The target was a response regulator transcription factor from Sphingobacteriales, with the sequence: MVKRILIIEDDPGILELLYFIFETEGYKVDGFLKGKSAADITLLKPDLIILDIRIEGFAQTGDQICADLKAIIPPYNTPVLLLSAEKNLSQLAAACFSDSFLAKPFDLNTLLKRVSELAA

The starting binder was a nanobody, numbered sequentially along its chain: QVQLVESGGGLVQAGGSLRLSCAASGSSFRFNEMGWYRQAPGKQREVVATSEIDGSTNYADSVKGRFTISRDNDKNTVDLQMNNLKPEDTADYYCRALRLYSEGSGIAYWGQGTQVTVSS

Backbone model:
């Protein structure tokens, strides 16, 4: 079964790169330049979620979206990876219960390895 | 993969003590930063205490002198001794295992939580 990755990344160059690398690895990608609420994300039924923390023009940051996803009852188990340049990324990841984080700028092989571990 | 199971929560009167335990199974425990986190109703999750790979420990200011984190790399456990409990300590307590990689990424594993209620 093809695993689906939902990505919220407001930098079009980064998003295009992520489409290319993940589709080459056999994932199906749903990428968005604009933010989406936790409710909207769950309707798309992803197998993995990648969120930038700063999302230009959206009311919530990616860690706030992650916190909302993790607060869903009954528990919503889709893994969340934060991909961000924020200096306090590890603290933000802990506060929102994210499953993983990776700092920008990032190594592509590292991202692929973390994603494969999360989607397994 | 790491699986974490918390135990030891319950109802206790103010001034009392509880000991929380987190049992880990799966990959090498000793290479994870271990920590206890808590989330009170309607509040963001906060760090309580961490136990680093090198044996150093860190505590939130609100618990210093009252709480002690300890880890046992032979038993794959991390415990939180909570003394002089206050109603403000009422929360769900979560164990976290964080694998940090040298390139700046991390993978977090979380337990399901154990509830602590401190009555006045």
């Amino acid at each position: 079964m093809v695993k689906r990755i939902l990505i919220i990344e407001d930098d079009p160059g980064i998003l295009e790169l992520l489409y290319f690398i993940f589709e080459t690895e056999g994932y199906k990608v749903d990428g968005f330049l604009k933010g989406k609420s936790a409710a909207d994300i769950t309707l798309l039924k992803p197998d993995l979620i990648i969120l930038d923390i700063r999302i230009e023009g959206f009311a919530q940051t990616g860690d706030q979206i992650c916190a909302d996803l993790k607060a869903i009852i009954p528990p919503y188990n889709t893994p969340v990876l934060l991909l961000s340049a924020e200096k306090n990324l590890s603290q933000l990841a802990a506060a929102c219960f994210s499953d993983s984080f990776l700092a920008k700028p990032f190594d592509l092989n590292t991202l692929l390895k973390r994603v494969s571990e999360l989607a397994a | 993969q790491v699986q974490l199971v918390e135990s030891g929560g319950g109802l206790v009167q103010a001034g009392g003590s509880l000991r929380l335990s987190c049992a880990a199974s799966g990959s090498s425990f000793r290479f994870n930063e271990m920590g206890w986190y808590r989330q009170a109703p309607g509040k963001q999750r906060e760090v309580v205490a961490t136990s680093e790979i090198d044996g150093s420990t860190n505590y939130a200011d609100s618990v210093k002198g009252r709480f002690t984190i300890s880890r046992d790399n032979d038993k794959n456990t991390v415990d939180l001794q909570m003394n002089n409990l206050k109603p403000e300590d009422t929360a769900d307590y979560y164990c976290r295992a964080l694998r940090l990689y040298s390139e700046g990424s991390g993978i977090a594993y979380w337990g399901q939580g154990t509830q602590v209620t401190v009555s006045s």

All structures, and all judgements of whether a change strengthened, weakened or preserved binding, were computed rather than measured.

The first trial introduced L98D, exchanging a hydrophobic side chain in the binder's CDR3 for a short acidic one. The starting design had no reliable placement on the target, so the leucine had no assignable partners. The prediction was that L98D, if tested, would fall behind the start, which remained the working design. The variant could not be placed either, leaving no contacts to explain the result.

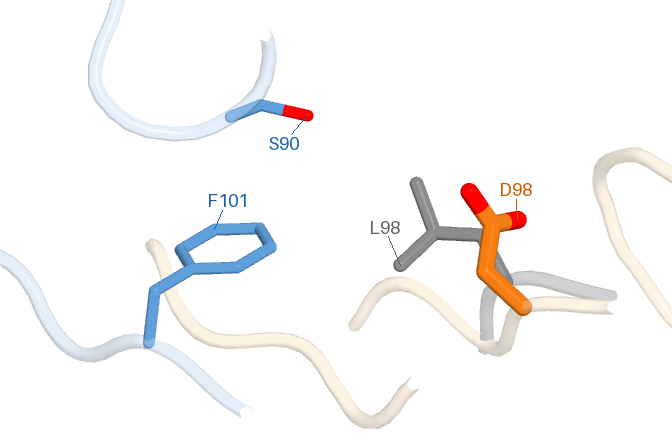
L98D is shown with target S90 and F101, with the old side chain in gray, the new one in orange and target residues in blue. These views use one predicted model apiece and draw its polar contacts as dashes; the text counts only contacts that most of the models share.

Trial 2 combined L98S, Y101F, G104T and G106Y at CDR3 positions without established contacts. The set was flagged as probably looser than the working design, and its binding mode was unresolved. Replacing two glycines may have restricted the loop, although no substitution was isolated.

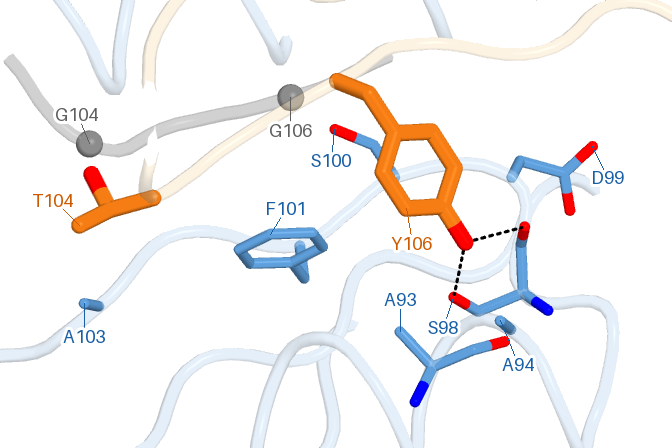
G106Y and G104T are shown with target A93, A94, S98 to F101 and A103.

Trial 3 altered charges through N32D and E33D in CDR1 and L100K and E103R in CDR3, again at residues with no known partners. The variant was annotated as lowering predicted affinity. Without a dependable complex, the effects of the two loops could not be interpreted.

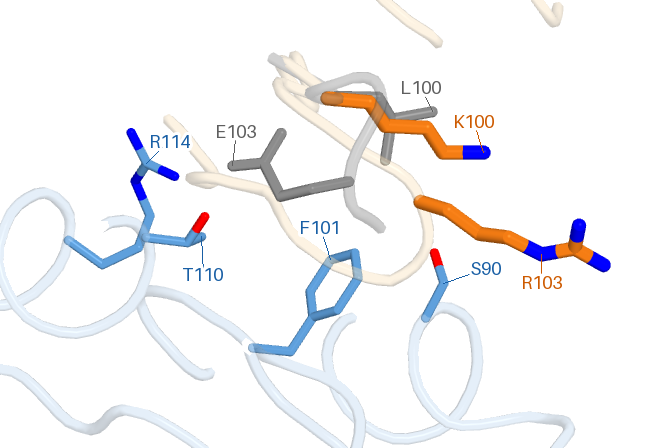
E103R and L100K are shown with target S90, F101, T110 and R114.

Trial 4 placed two threonines in CDR3 through E103T and G106T, where the original contacts were undefined. If tested, the pair was expected to trail the working design. No credible placement emerged, so any cost from putting branched side chains in the loop remained conjecture.

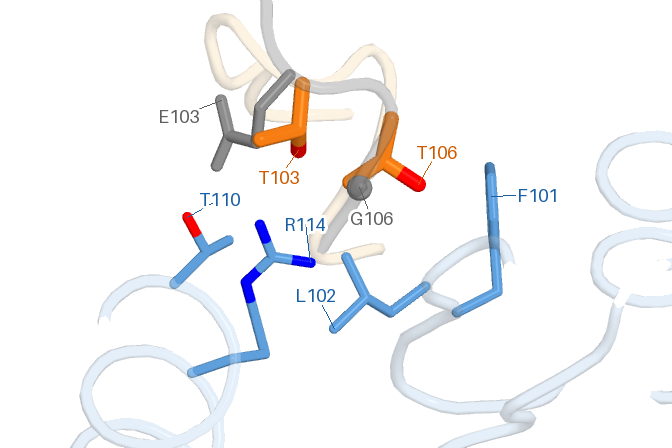
G106T and E103T are shown with target F101, L102, T110 and R114.

Trial 5 brought R96H, L100I, S105P and G106S into the same unplaced loop. This combination was flagged as likely to bind more loosely. Adding proline and removing glycine both limit backbone freedom, but the modelled complex was too uncertain to show whether that mattered.

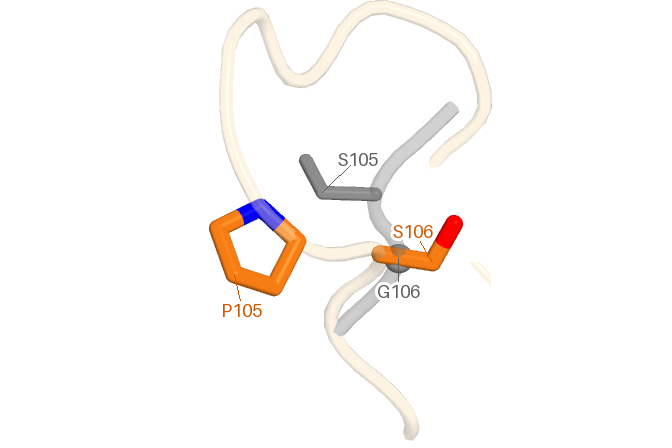
S105P and G106S are shown with the old binder laid onto the new pose and no target residue near enough to draw.

Trial 6 made G106R alone, giving a long, positive side chain to a CDR3 position with no assigned partner. It was annotated as affinity-lowering in the prediction. Although its contacts were unresolved, the result suggested that glycine's small size or flexibility was useful here.

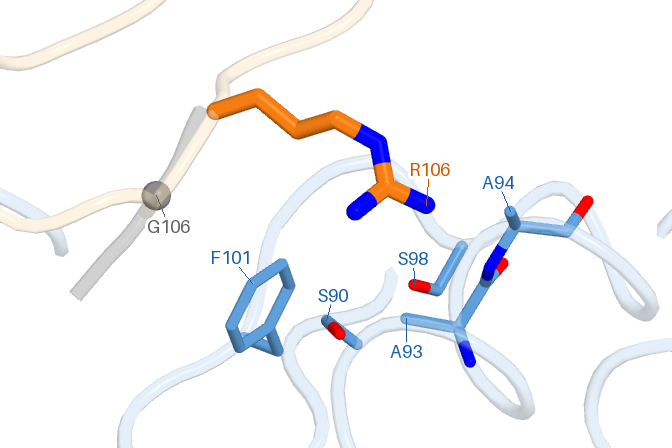
G106R is shown with target S90, A93, A94, S98 and F101.

Trial 7 paired G106L with I107V, enlarging one CDR3 residue and trimming its neighbour, neither of which had defined contacts. A test was expected to put this variant behind the working design, still the starting sequence. Its position on the target was uncertain, though the outcome was compatible with a preference for glycine at binder position 106.

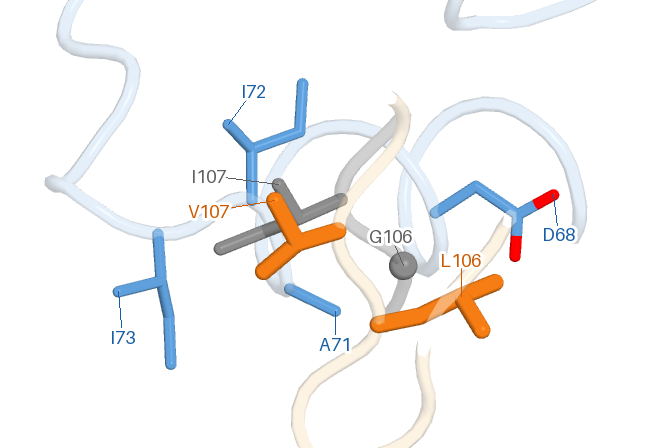
I107V and G106L are shown with target D68, A71, I72 and I73, with the old binder laid onto the new pose.

Trial 8 introduced R96W at the base of CDR3, replacing an arginine whose partners were unknown. It was flagged as probably indistinguishable from the working design and was not retained. The tryptophan rested against A94 in a target helix, a reasonable nonpolar pairing that nevertheless brought no predicted gain.

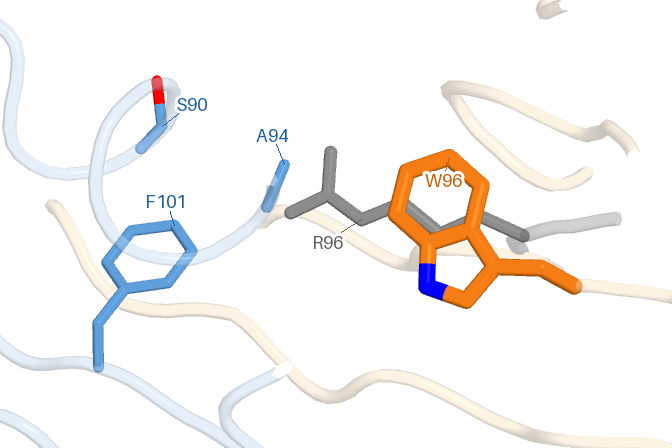
R96W is shown with target S90, A94 and F101.

Trial 9 made S105D, adding a negative charge where the CDR3 serine had no established contact. The variant was annotated as enhancing predicted affinity and became the working design. The aspartate lay against target L102 and formed a salt bridge with target R114. Because the substitution stood alone, the gain was attributable to it, plausibly because the charge pair anchored the loop beside the target's strand.

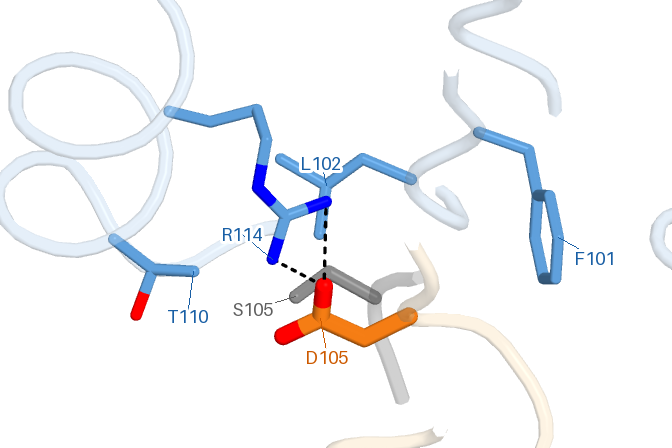
S105D is shown with target F101, L102, T110 and R114.

Trial 10 combined S28T in CDR1, S56T in CDR2, and E103P and G104D in CDR3. Neither serine had a persistent target contact, while binder E103 grazed target F101 and binder G104 shared a main-chain hydrogen bond with target A103. If tested, the variant was expected to fall far behind the working design. It could no longer be placed reliably. Losing the glycine may have disrupted backbone pairing, but the other substitutions could have contributed.

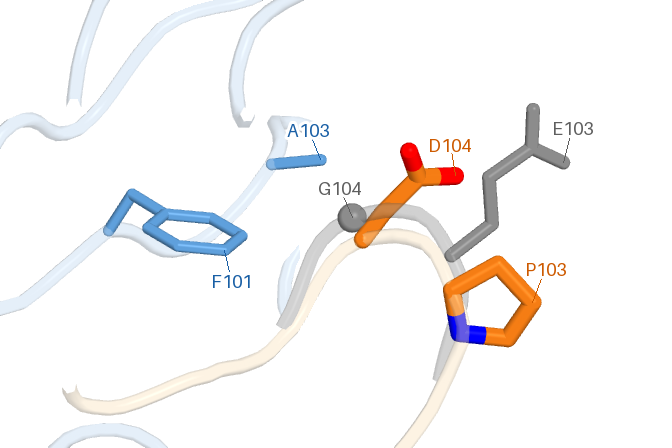
G104D and E103P are shown with target F101 and A103.

Trial 11 added two aromatic rings to CDR3 through L100Y and A108F. The leucine had rested on target F101, and the alanine had bonded backbone to backbone with target D99. The pair was flagged as probably far tighter in the prediction and was carried forward. Binder Y100 still contacted target F101 and also packed against and hydrogen-bonded to target S90. Binder F108 preserved the backbone bond while covering target A93, A94, D99 and F101. Elsewhere, framework Y37 shifted from target A94 to F97, and binder R96 gained a hydrogen bond to the backbone of target A94. The phenyl ring plausibly filled a largely nonpolar patch beyond alanine's reach, although the gain belonged to the pair.

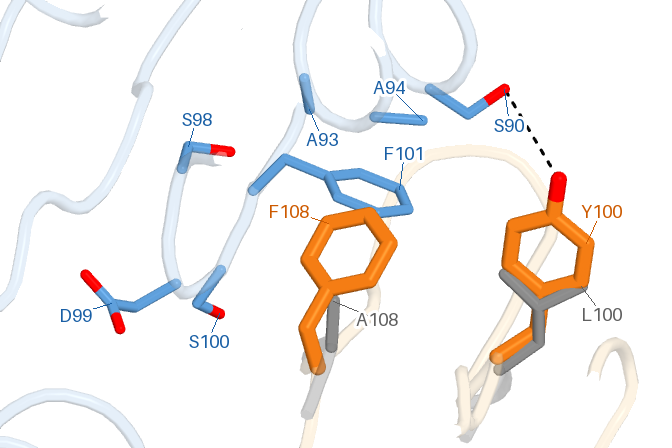
A108F and L100Y are shown with target S90, A93, A94 and S98 to F101.

Trial 12 comprised R30S in CDR1, N58K in CDR2, and Y100S and E103P in CDR3. The first two positions had no lasting target contacts, whereas the tyrosine engaged target S90 and F101 and the glutamate only brushed them. The variant was annotated as raising predicted affinity, and all four substitutions entered the working design. The proline brushed the same two residues, and the other three made no stable contact. These contacts did not explain the gain, but the tyrosine's interactions appeared dispensable in this setting.

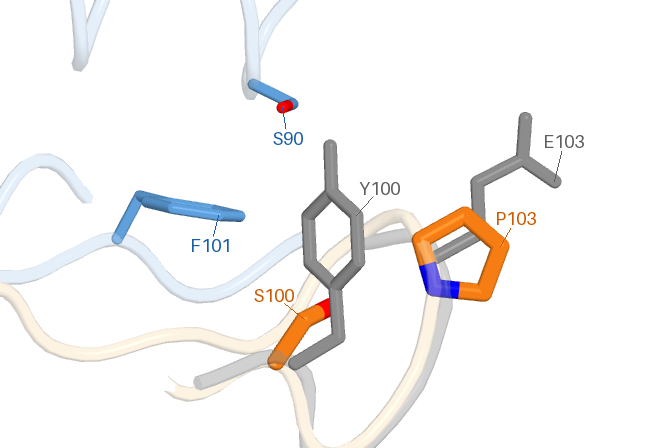
Y100S and E103P are shown with target S90 and F101.

Trial 13 made D105Y, replacing the aspartate that touched target L102 and paired with target R114. A test was predicted to place it behind the working design. The tyrosine lay against target L102, T110 and R114, but the salt bridge was gone. Target R114 also lost its packing with binder Y101 and its hydrogen bond to the backbone of binder G106. The acidic group therefore seemed to organise several interactions around the arginine, a role that added bulk did not fill.

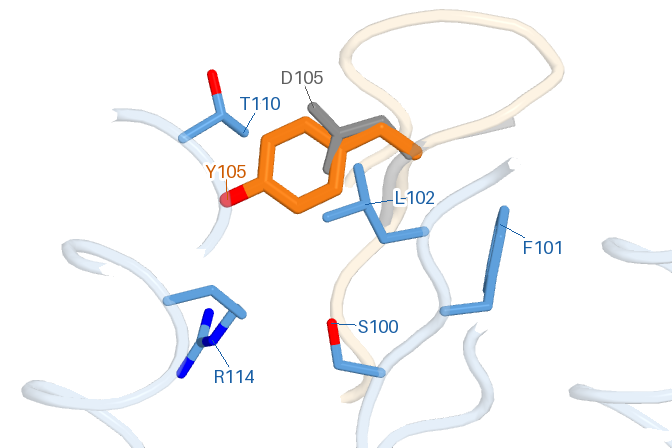
D105Y is shown with target S100, F101, L102, T110 and R114.

Trial 14 joined D105S with F108Y, altering both the salt-bridging aspartate and the ring covering target A93, A94, D99 and F101. The pair was flagged as probably looser than the working design. The serine offered target R114 a hydrogen bond in place of the salt bridge and did not pack against target L102. The tyrosine kept the former contacts except that with target A93. Loss of the charge pair was a likely contributor, though the ring's added hydroxyl may also have mattered.

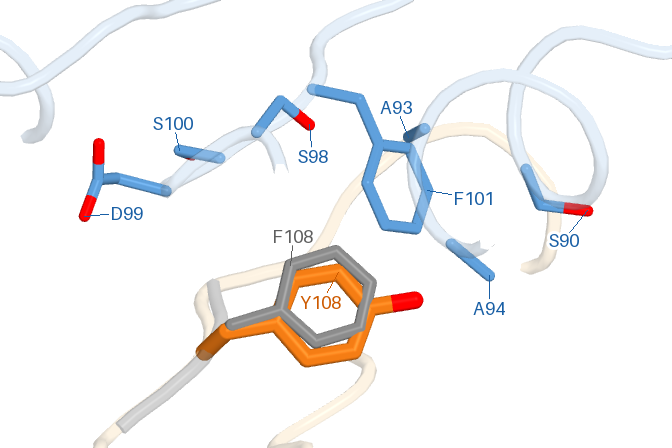
F108Y is shown with target S90, A93, A94 and S98 to F101.

Trial 15 combined R96S and F108W. The arginine had bonded to the backbone of target A94, part of the patch beneath the phenylalanine. The variant was annotated as reducing predicted affinity. The serine had no persistent contact, while the tryptophan gained a hydrogen bond to the backbone of target S90 and stopped packing against target D99, though their main-chain bond survived. In the framework, Y37 moved from target F97 to A94, Y94 met target F97, and W110 met target A94. Binder I107 lost its contact with target S100. The larger ring, the missing arginine or both may have shifted the binder into a poorer fit.

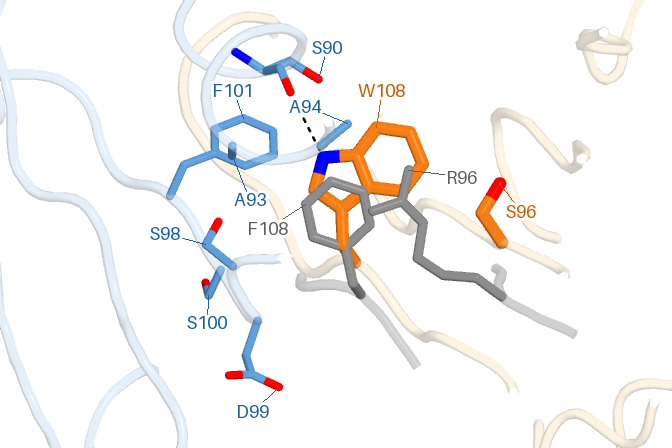
F108W and R96S are shown with target S90, A93, A94 and S98 to F101.

Trial 16 introduced G104L and F108E at residues whose backbones paired with target A103 and D99, respectively. If tested, this variant was expected to come out far behind the working design. No trustworthy binding mode remained. A carboxylate would probably suit the nonpolar patch poorly, and leucine might disfavour a conformation open to glycine, but these effects were not separated.

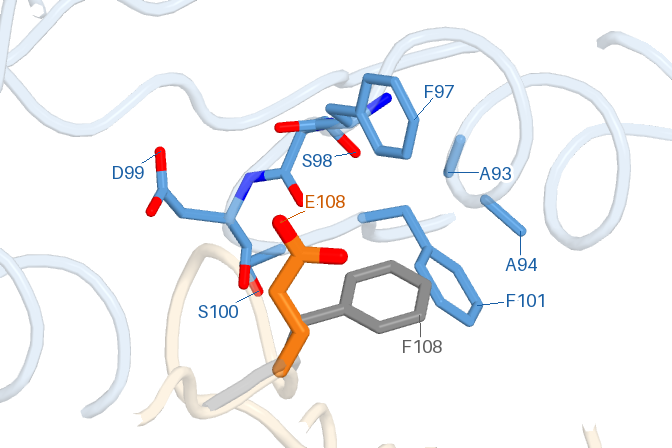
F108E is shown with target A93, A94 and F97 to F101, with the variant laid onto the earlier design's pose.

Trial 17 made R96L, D105I, I107W and F108S. Binder I107 had nestled against target S100, E117 and L118, while the others supplied the hydrogen bond to target A94, the salt bridge and the aromatic packing. The set was flagged as probably far looser, and its contacts could not be resolved. Removing three side-chain interactions while enlarging an already packed residue presumably left too little to hold the loop in place.

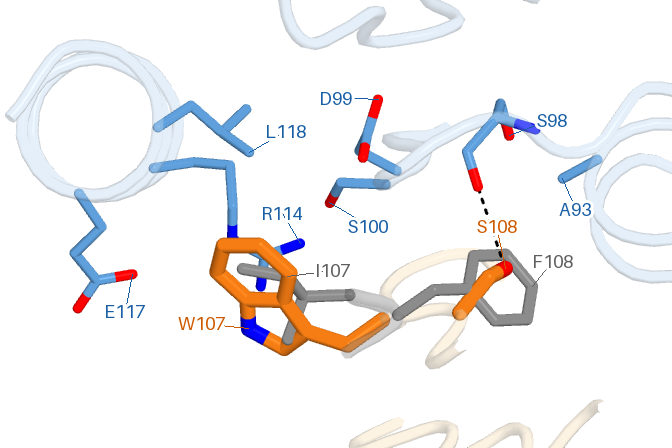
I107W and F108S are shown with target A93, S98 to S100, R114, E117 and L118.

Trial 18 combined R96S, L98M, D105E and G106R. The first three original residues had engaged target A94, F101 and R114, respectively, while the glycine's backbone bonded to target S100, R114 and the main chain of target F101. The variant was annotated as sharply lowering predicted affinity and had no dependable placement. Arginine at binder position 106 may have crowded the strand or repelled target R114, consistent with trial 6. The accompanying changes prevented any separate judgement of glutamate at binder position 105.

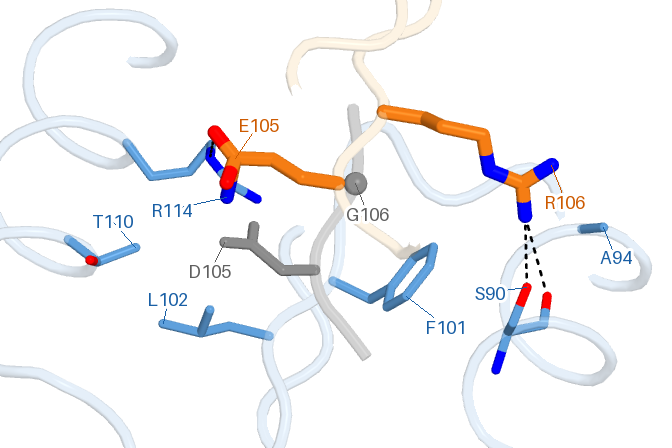
G106R and D105E are shown with target S90, A94, F101, L102, T110 and R114.

The best design overall came from trial 12 and differed from the start by R30S, N58K, L100S, E103P, S105D and A108F. It was predicted to bind far better than the start, through a confidently modelled interface.

Its sequence was: QVQLVESGGGLVQAGGSLRLSCAASGSSFSFNEMGWYRQAPGKQREVVATSEIDGSTKYADSVKGRFTISRDNDKNTVDLQMNNLKPEDTADYYCRALRSYSPGDGIFYWGQGTQVTVSS

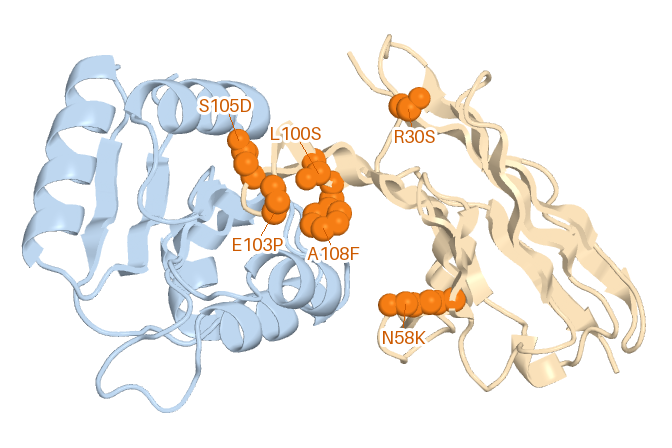
The final complex is shown with the target in pale blue, the binder in pale orange and side chains differing from the start as orange spheres.

Taken together, the predictions favoured a CDR3 running along the target's strand, with binder G104, G106 and F108 pairing backbone to backbone with target A103, F101 and D99. The clearest side-chain preference was for aspartate at binder position 105, opposite target R114. Phenylalanine was favoured at binder position 108, over target A93, A94 and F101, although that position was never varied alone. Hydrophobic support came from binder L98 on target F101 and binder I107 on target S100, E117 and L118. Binder R96 and Y109 hydrogen-bonded to target A94 and E117, respectively, and binder Y101 lay against target R114. Framework Y37, R45 and W110 gathered around target F97, while framework Q44 touched target A71.

The predictions argued against removing the charge at binder position 105 or replacing glycine at 106. On the weaker evidence of combined substitutions, they also discouraged replacing binder G104 or exchanging F108 for a small, charged or larger aromatic residue. Binder positions 30, 58, 100 and 103 accepted the substitutions carried forward, and appeared safer places for variation than the closely engaged stretch from 104 to 108.